Q: The target is aminopeptidase N from Saccharospirillaceae.

Target sequence: MKRDKQRVEGEQWSEEKLREYLDFNTYDGTDRDFHCLYRAYTRMNETTFAQFVELFKREGRNLNATNKEGQTLADLIRQHRQSQDYLNSLV

Starting binder: SLIEDRIEQLVDKVFNKVMSAPDSALVEETARIGGREVSMIMRARERKEKKTYIADVVLKAGSKRLERRVEFRRSQFADIYSRLIRKLLQ

Modelled complex:
């Protein structure tokens, strides 16, 4: 192979790396499911995020978890730039 | 650690403001981290054709200051700026 197969930005994540995002904790009482979703959203591209959400659902986690302001992740990111593909994953 | 969590919270707040504000708006957040007042001040312009941002950022911690012009993809935001804040706090 002529090029380094590793993506500069980690666009191809292993299942093991995705599973690490199921286990984050919070210090402030924020719902753990919301926290994990938000960390994934801020650190993954749209393709990787879709894979993570599929894993998240498979593990029985709550896509409708809310932050302390009562917003789901979808509620929070609706006004963000470049969020449509992420929103599509949060059906 | 608590320090790392507070760094991430500061960066996340700036991320939320940048992604919600008008393009090129100046945004700022401040937090107390490790006994110091840390400020992150940013103006980011979206480069839609490349799906990147180019930003001028100022980080302050006590008497220390760091200024950078950074191009980033949205998925790199947390890692880049958390690393810069750690460097500033060293």
């Amino acid at each position: 192979m002529k090029r380094d197969k590793q993506r500069v930005e980690g666009e191809q994540w292993s299942e093991e790396k995705l599973r690490e995002y199921l286990d984050f904790n919070t210090y402030d009482g924020t719902d753990r499911d919301f926290h994990c979703l938000y960390r994934a959203y801020t650190r993954m591209n749209e393709t990787t995020f879709a894979q993570f959400v599929e894993l998240f659902k498979r593990e029985g986690r709550n896509l409708n978890a809310t932050n302390k302001e009562g917003q789901t992740l979808a509620d929070l990111i609706r006004q963000h730039r470049q969020s449509q593909d992420y929103l599509n994953s949060l059906v | 650690s608590l320090i790392e969590d507070r760094i991430e919270q500061l960066v996340d707040k700036v991320f939320n403001k940048v992604m919600s504000a008008p393009d090129s708006a100046l945004v700022e957040e401040t937090a107390r981290i490790g006994g110091r007042e840390v400020s992150m001040i940013m103006r980011a312009r979206e480069r839609k054709e490349k799906k990147t941002y180019i930003a001028d950022v100022v980080l302050k911690a006590g008497s220390k200051r760091l200024e950078r012009r950074v191009e980033f993809r949205r998925s790199q935001f947390a890692d880049i700026y958390s690393r810069l804040i750690r460097k500033l706090l060293q």

All structures and outcomes here are computational predictions, not measurements.

What do the binder mutations D12I and M19Q do together?

A: D12 touches target Y38 and shares a backbone hydrogen bond with it, while M19 rests on target H80 and bonds backbone to backbone with R81. The pair is predicted to be harmful. Q19 keeps its position's contacts, and I12 still touches Y38 but loses the bond, which may contribute.

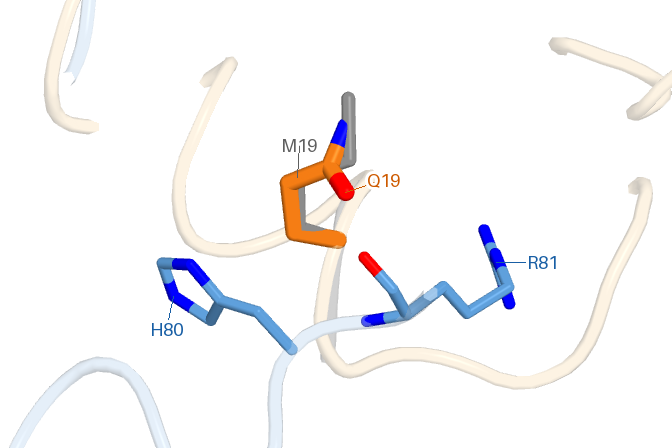
M19Q beside target H80 and R81, with the old side chain gray, the new one orange and target residues blue. Each close-up shows one of several predicted models, with close polar atoms joined by dashes; a bond that most other predictions lack is treated as absent in the text.

Q: What about A21L with D23P, again on the starting design?

A: In this binder loop, A21 makes a backbone hydrogen bond to target R81, which D23 only grazes. The modelled interaction gets weaker. Both contacts persist, and a hydrogen bond is gained and another lost elsewhere, so the cause is unclear.

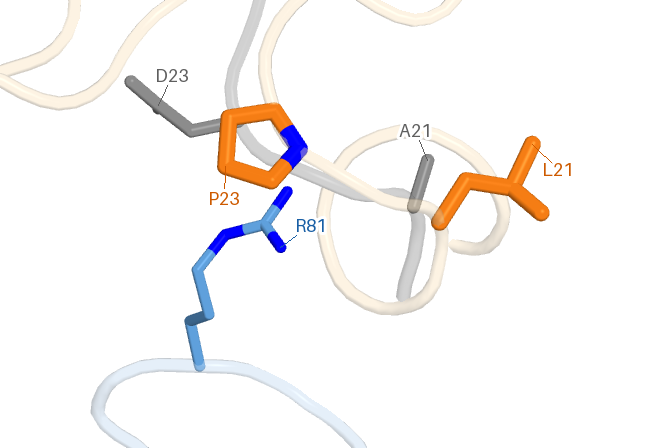
A21L and D23P near target R81.

Q: And F15W with P22L?

A: F15, on the first helix, lies against target Y41 and T42; loop residue P22 makes a backbone bond to target R81. These mutations are expected to reduce affinity sharply. L22 keeps its bond, but W15 merely brushes target Y38 and T42, and binder V18 loses its bond to R81. Tryptophan may be too bulky, though its effect is not isolated.

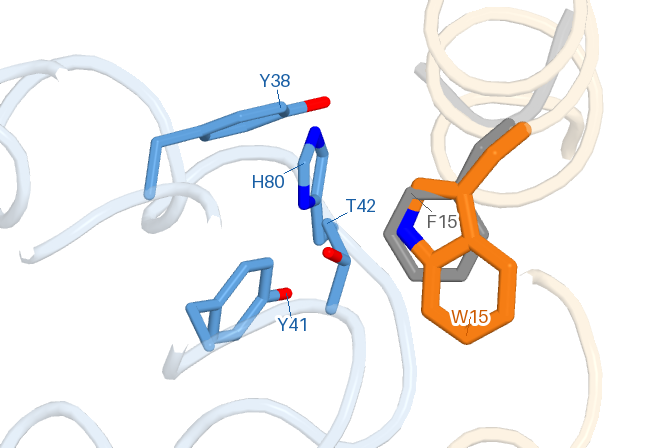
F15W among target Y38, Y41, T42 and H80.

Q: How do R73Y and S75D fare?

A: Loop residue R73 touches target E9, and S75, on the second helix, touches target M44. The pair is predicted to boost binding, and this becomes the running best. Y73 lies against target R7 and hydrogen-bonds to E9, while D75 forms a salt bridge with R7 and touches M44 and N45. Trading positive charge for negative near R7 plausibly helps.

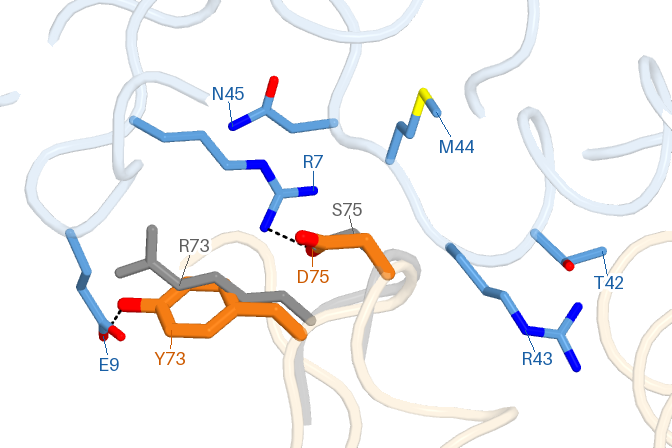
R73Y and S75D with target R7, E9, M44 and N45.

Q: What does N16H do on that background?

A: In the running best, N16 on the first helix hydrogen-bonds to target H80. The mutation is predicted to be harmless, but brings no gain and is not kept. H16 preserves the bond and reaches target L76 and Q79, contacts that apparently add little.

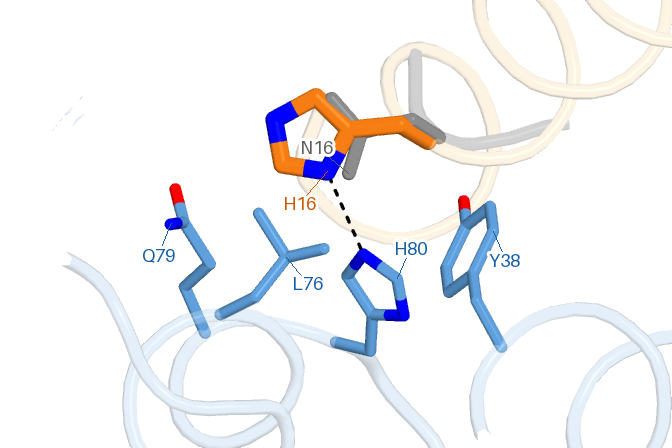
N16H among target Y38, L76, Q79 and H80.

Q: What about R74K with R83E?

A: Both are on the second helix. R74 nestles against target Y41 and Y86, hydrogen-bonding to Y86 and the backbones of Y41 and M44; R83 has no lasting target contact. The pair is expected to enhance affinity and is carried forward. K74 holds both tyrosines without the M44 bond, and E83 stays off the interface. Binder N16 now bonds to target Y38, and binder D79 forms a salt bridge with target R43. Better fit or less positive charge could be responsible, so neither mutation gets sole credit.

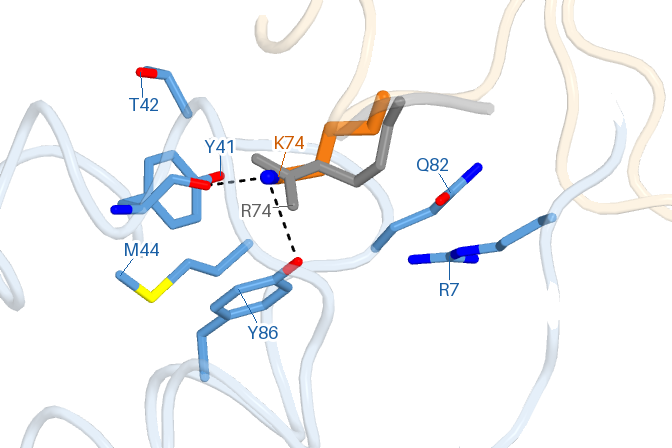
R74K with target Y41, M44 and Y86.

Q: And F15I with V18F?

A: F15 now contacts target Y41, T42 and H80, and V18, on the same helix, makes a backbone bond to target R81. Together they are predicted to diminish binding. F18 retains the bond, but I15 reaches only T42, suggesting that isoleucine cannot span the patch the ring covers.

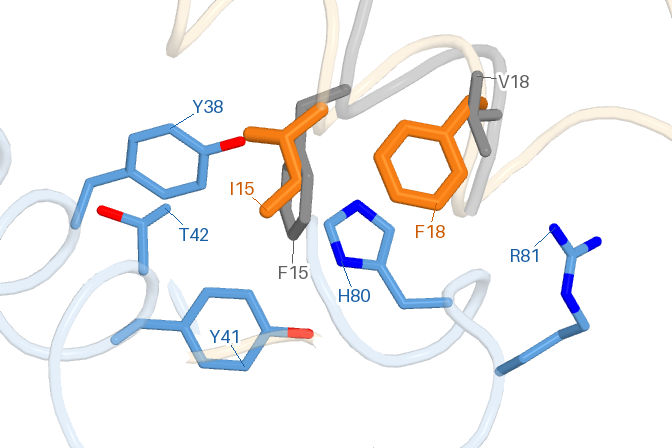
F15I and V18F with target Y41, T42, H80 and R81.

Q: What happens with K74E?

A: K74 leans on target Y41 and Y86, bonding to the former's backbone and to the latter. The modelled interaction gets much weaker. E74 is left with just a hydrogen bond to Y41. A shorter, acidic side chain probably cannot lie along these aromatic rings as lysine and arginine do.

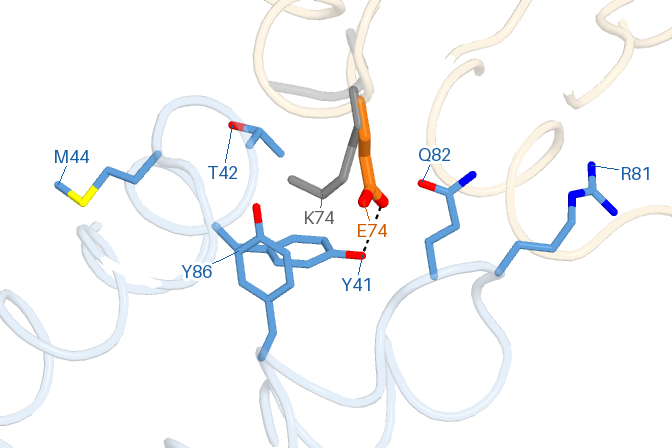
K74E near target Y41 and Y86.

Q: And Y73E?

A: Y73 rests against target R7. Replacing it is predicted to be harmful. E73 still touches R7, but sits close to target E9, where like charges probably repel.

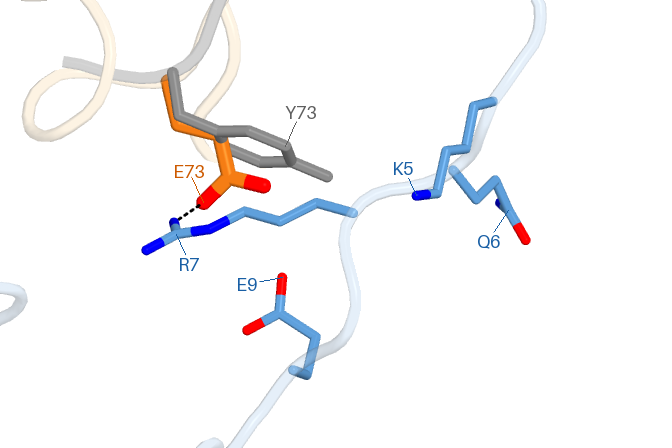
Y73E beside target R7 and E9.

Q: What does L2R do?

A: L2, at the start of the first helix, only skims target Y27. Predicted binding is essentially unchanged, and the running best stays. R2 makes no stable target contact, so the position seems peripheral.

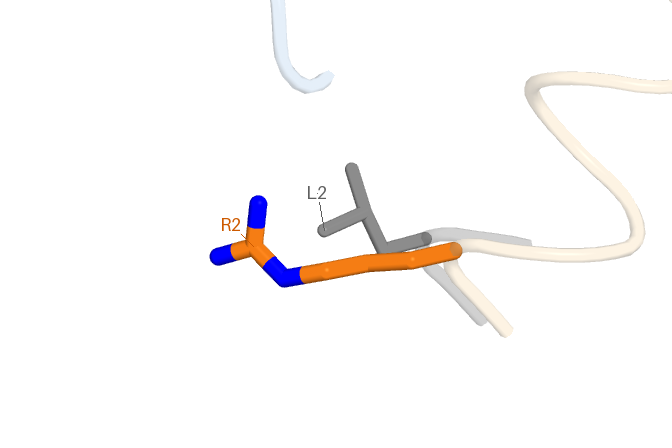
L2R, with no target residue close enough to show.

Q: How about M19K?

A: M19 lies against target H80 and R81 and pairs with the R81 backbone. Lysine is expected to reduce affinity. K19 keeps H80 and adds a bond to the R81 backbone, but no longer nestles against that residue, and binder Y53 loses its hold on target Q82. Methionine's nonpolar surface may matter more than an extra polar bond.

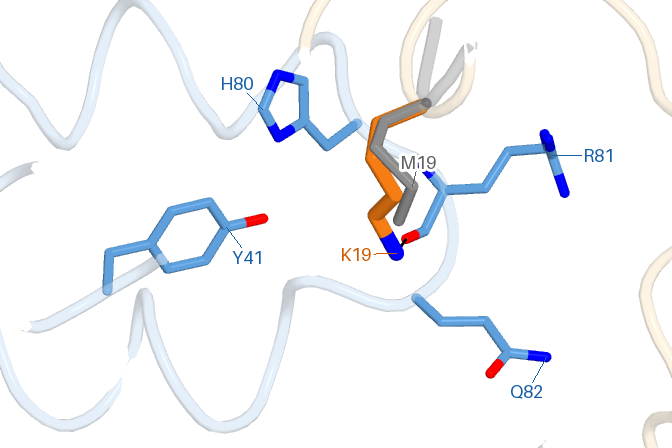
M19K with target H80, R81 and Q82.

Q: What about K74W with D75I?

A: K74 touches and bonds to target Y41 and Y86; D75 forms a salt bridge with target R7 and touches R43, M44 and N45. The pair is predicted to be very harmful. W74 meets both tyrosines without hydrogen bonds, and I75 keeps only R43 and M44. Hydrophobic bulk seems a poor substitute for the polar links, though the blame cannot be divided.

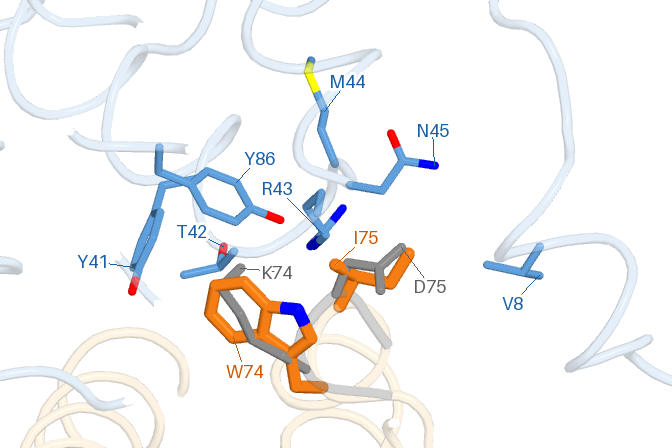
K74W and D75I with target Y41, R43, M44, N45 and Y86.

Q: And S1A?

A: S1, at the binder's tip, hardly reaches target Y27. The modelled interaction stays about level, and the mutation is dropped. A1 has no persistent target contact, so little appears to be at stake.

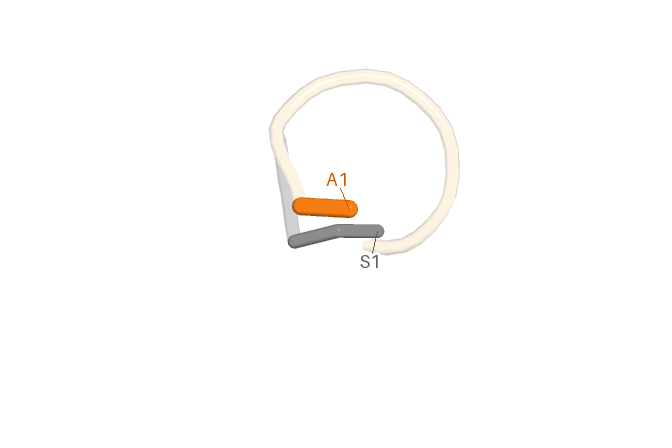
S1A, with no target residue near enough to draw.

Q: How do F15V and R47D fare?

A: F15 covers target Y41, T42 and H80, while R47, on the second strand, makes no regular target contact. This trial is predicted to diminish binding. D47 is also disengaged, and V15 only grazes target Y38 and T42. Valine is probably too small, though R47D may contribute.

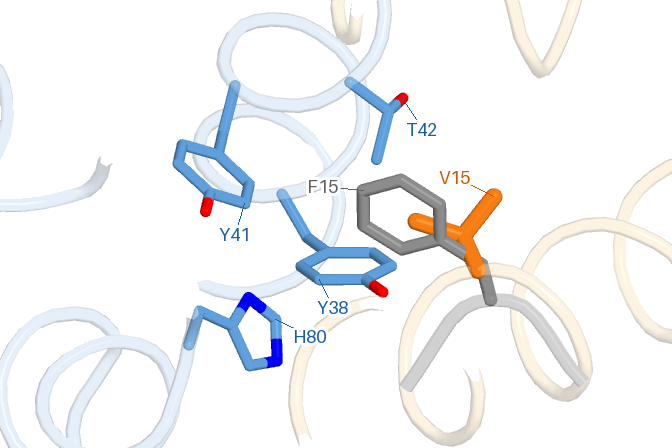
F15V among target Y38, Y41, T42 and H80.

Q: What happens with S20A?

A: S20, at the end of the first helix, touches target Q79. The mutation is predicted to be helpful and joins the running best. A20 touches the same residue, so contacts do not explain the gain; alanine's preference for helices might.

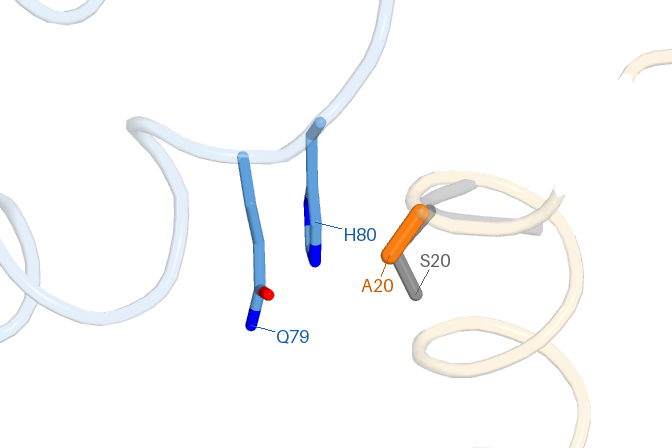
S20A beside target Q79 and H80.

Q: And V70D?

A: V70, on the fourth strand, has no consistent target contact. The change is predicted to be neutral and is not kept. D70 brushes target K2, and binder D23 gains a salt bridge with target R81, apparently without net benefit.

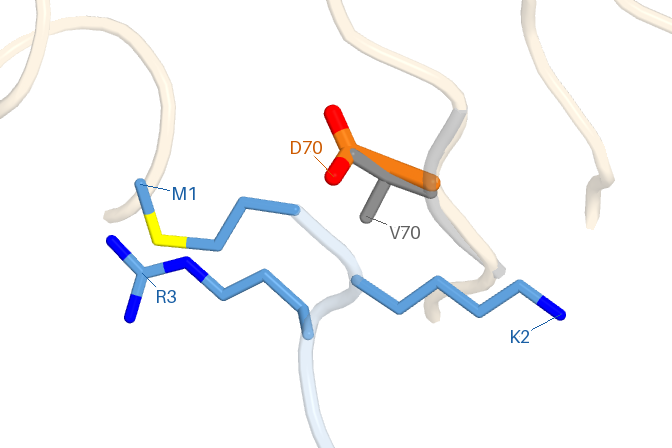
V70D near target M1, K2 and R3.

Q: What about A20R with E71H?

A: A20 touches target Q79, and E71, on the fourth strand, skims target K2 and K5. The modelled interaction gets weaker. R20 bonds to Q79 and also reaches H80, but H71 loses touch with the target and binder N16 no longer rests on target Y38. Arginine may crowd its neighbours, or losing an acid near those lysines may cost something.

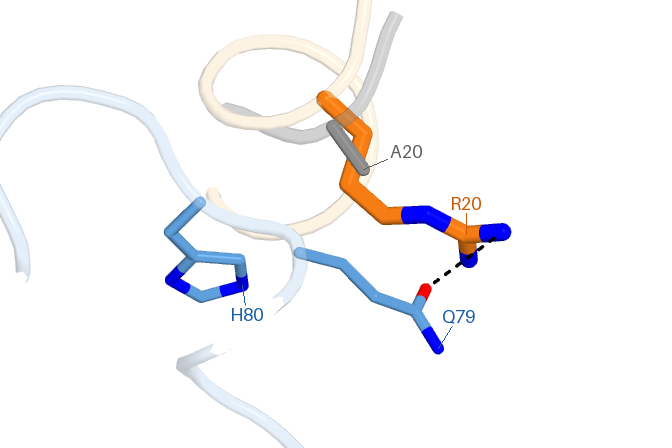
A20R beside target Q79 and H80.

Q: Which design is best overall?

A: The one carrying S20A, R73Y, R74K, S75D and R83E. It is predicted to bind far better than the start, with a confidently modelled interface.

Its sequence: SLIEDRIEQLVDKVFNKVMAAPDSALVEETARIGGREVSMIMRARERKEKKTYIADVVLKAGSKRLERRVEFYKDQFADIYSELIRKLLQ

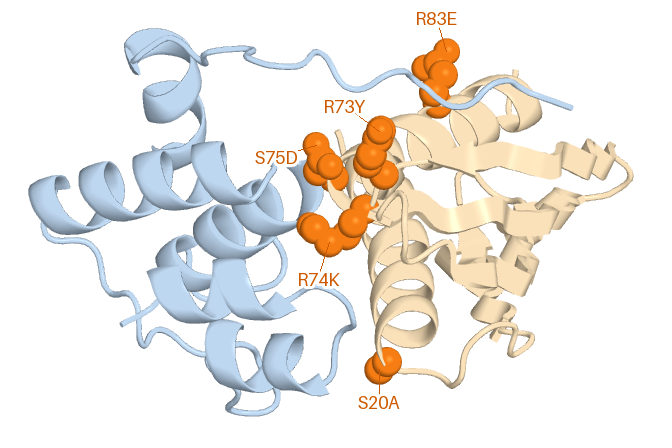
The final complex, with the target pale blue, the binder pale orange and mutated side chains as orange spheres.

Q: What does this target want from a binder?

A: Around the start of the binder's second helix, the predictions favor tyrosine at 73 against target R7, a long basic side chain at 74 along target Y41 and Y86, and acids at 75 and 79 for target R7 and R43.

On the first helix, they favor phenylalanine at 15 across target Y41, T42 and H80, methionine at 19 against H80, and alanine at 20 beside target Q79. Binder E8 pairs with target R39 and R43, while binder E46, Y53 and the backbone around 19 hold target R81 and Q82, although no trial varies E8, E46 or Y53.

The predictions argue against glutamate at 73 or 74 and lysine at 19. Paired mutations also caution against resizing 15 or making 74 and 75 hydrophobic. Positions 1, 2 and 70 look tolerant, and extra contacts alone do not guarantee stronger predicted binding.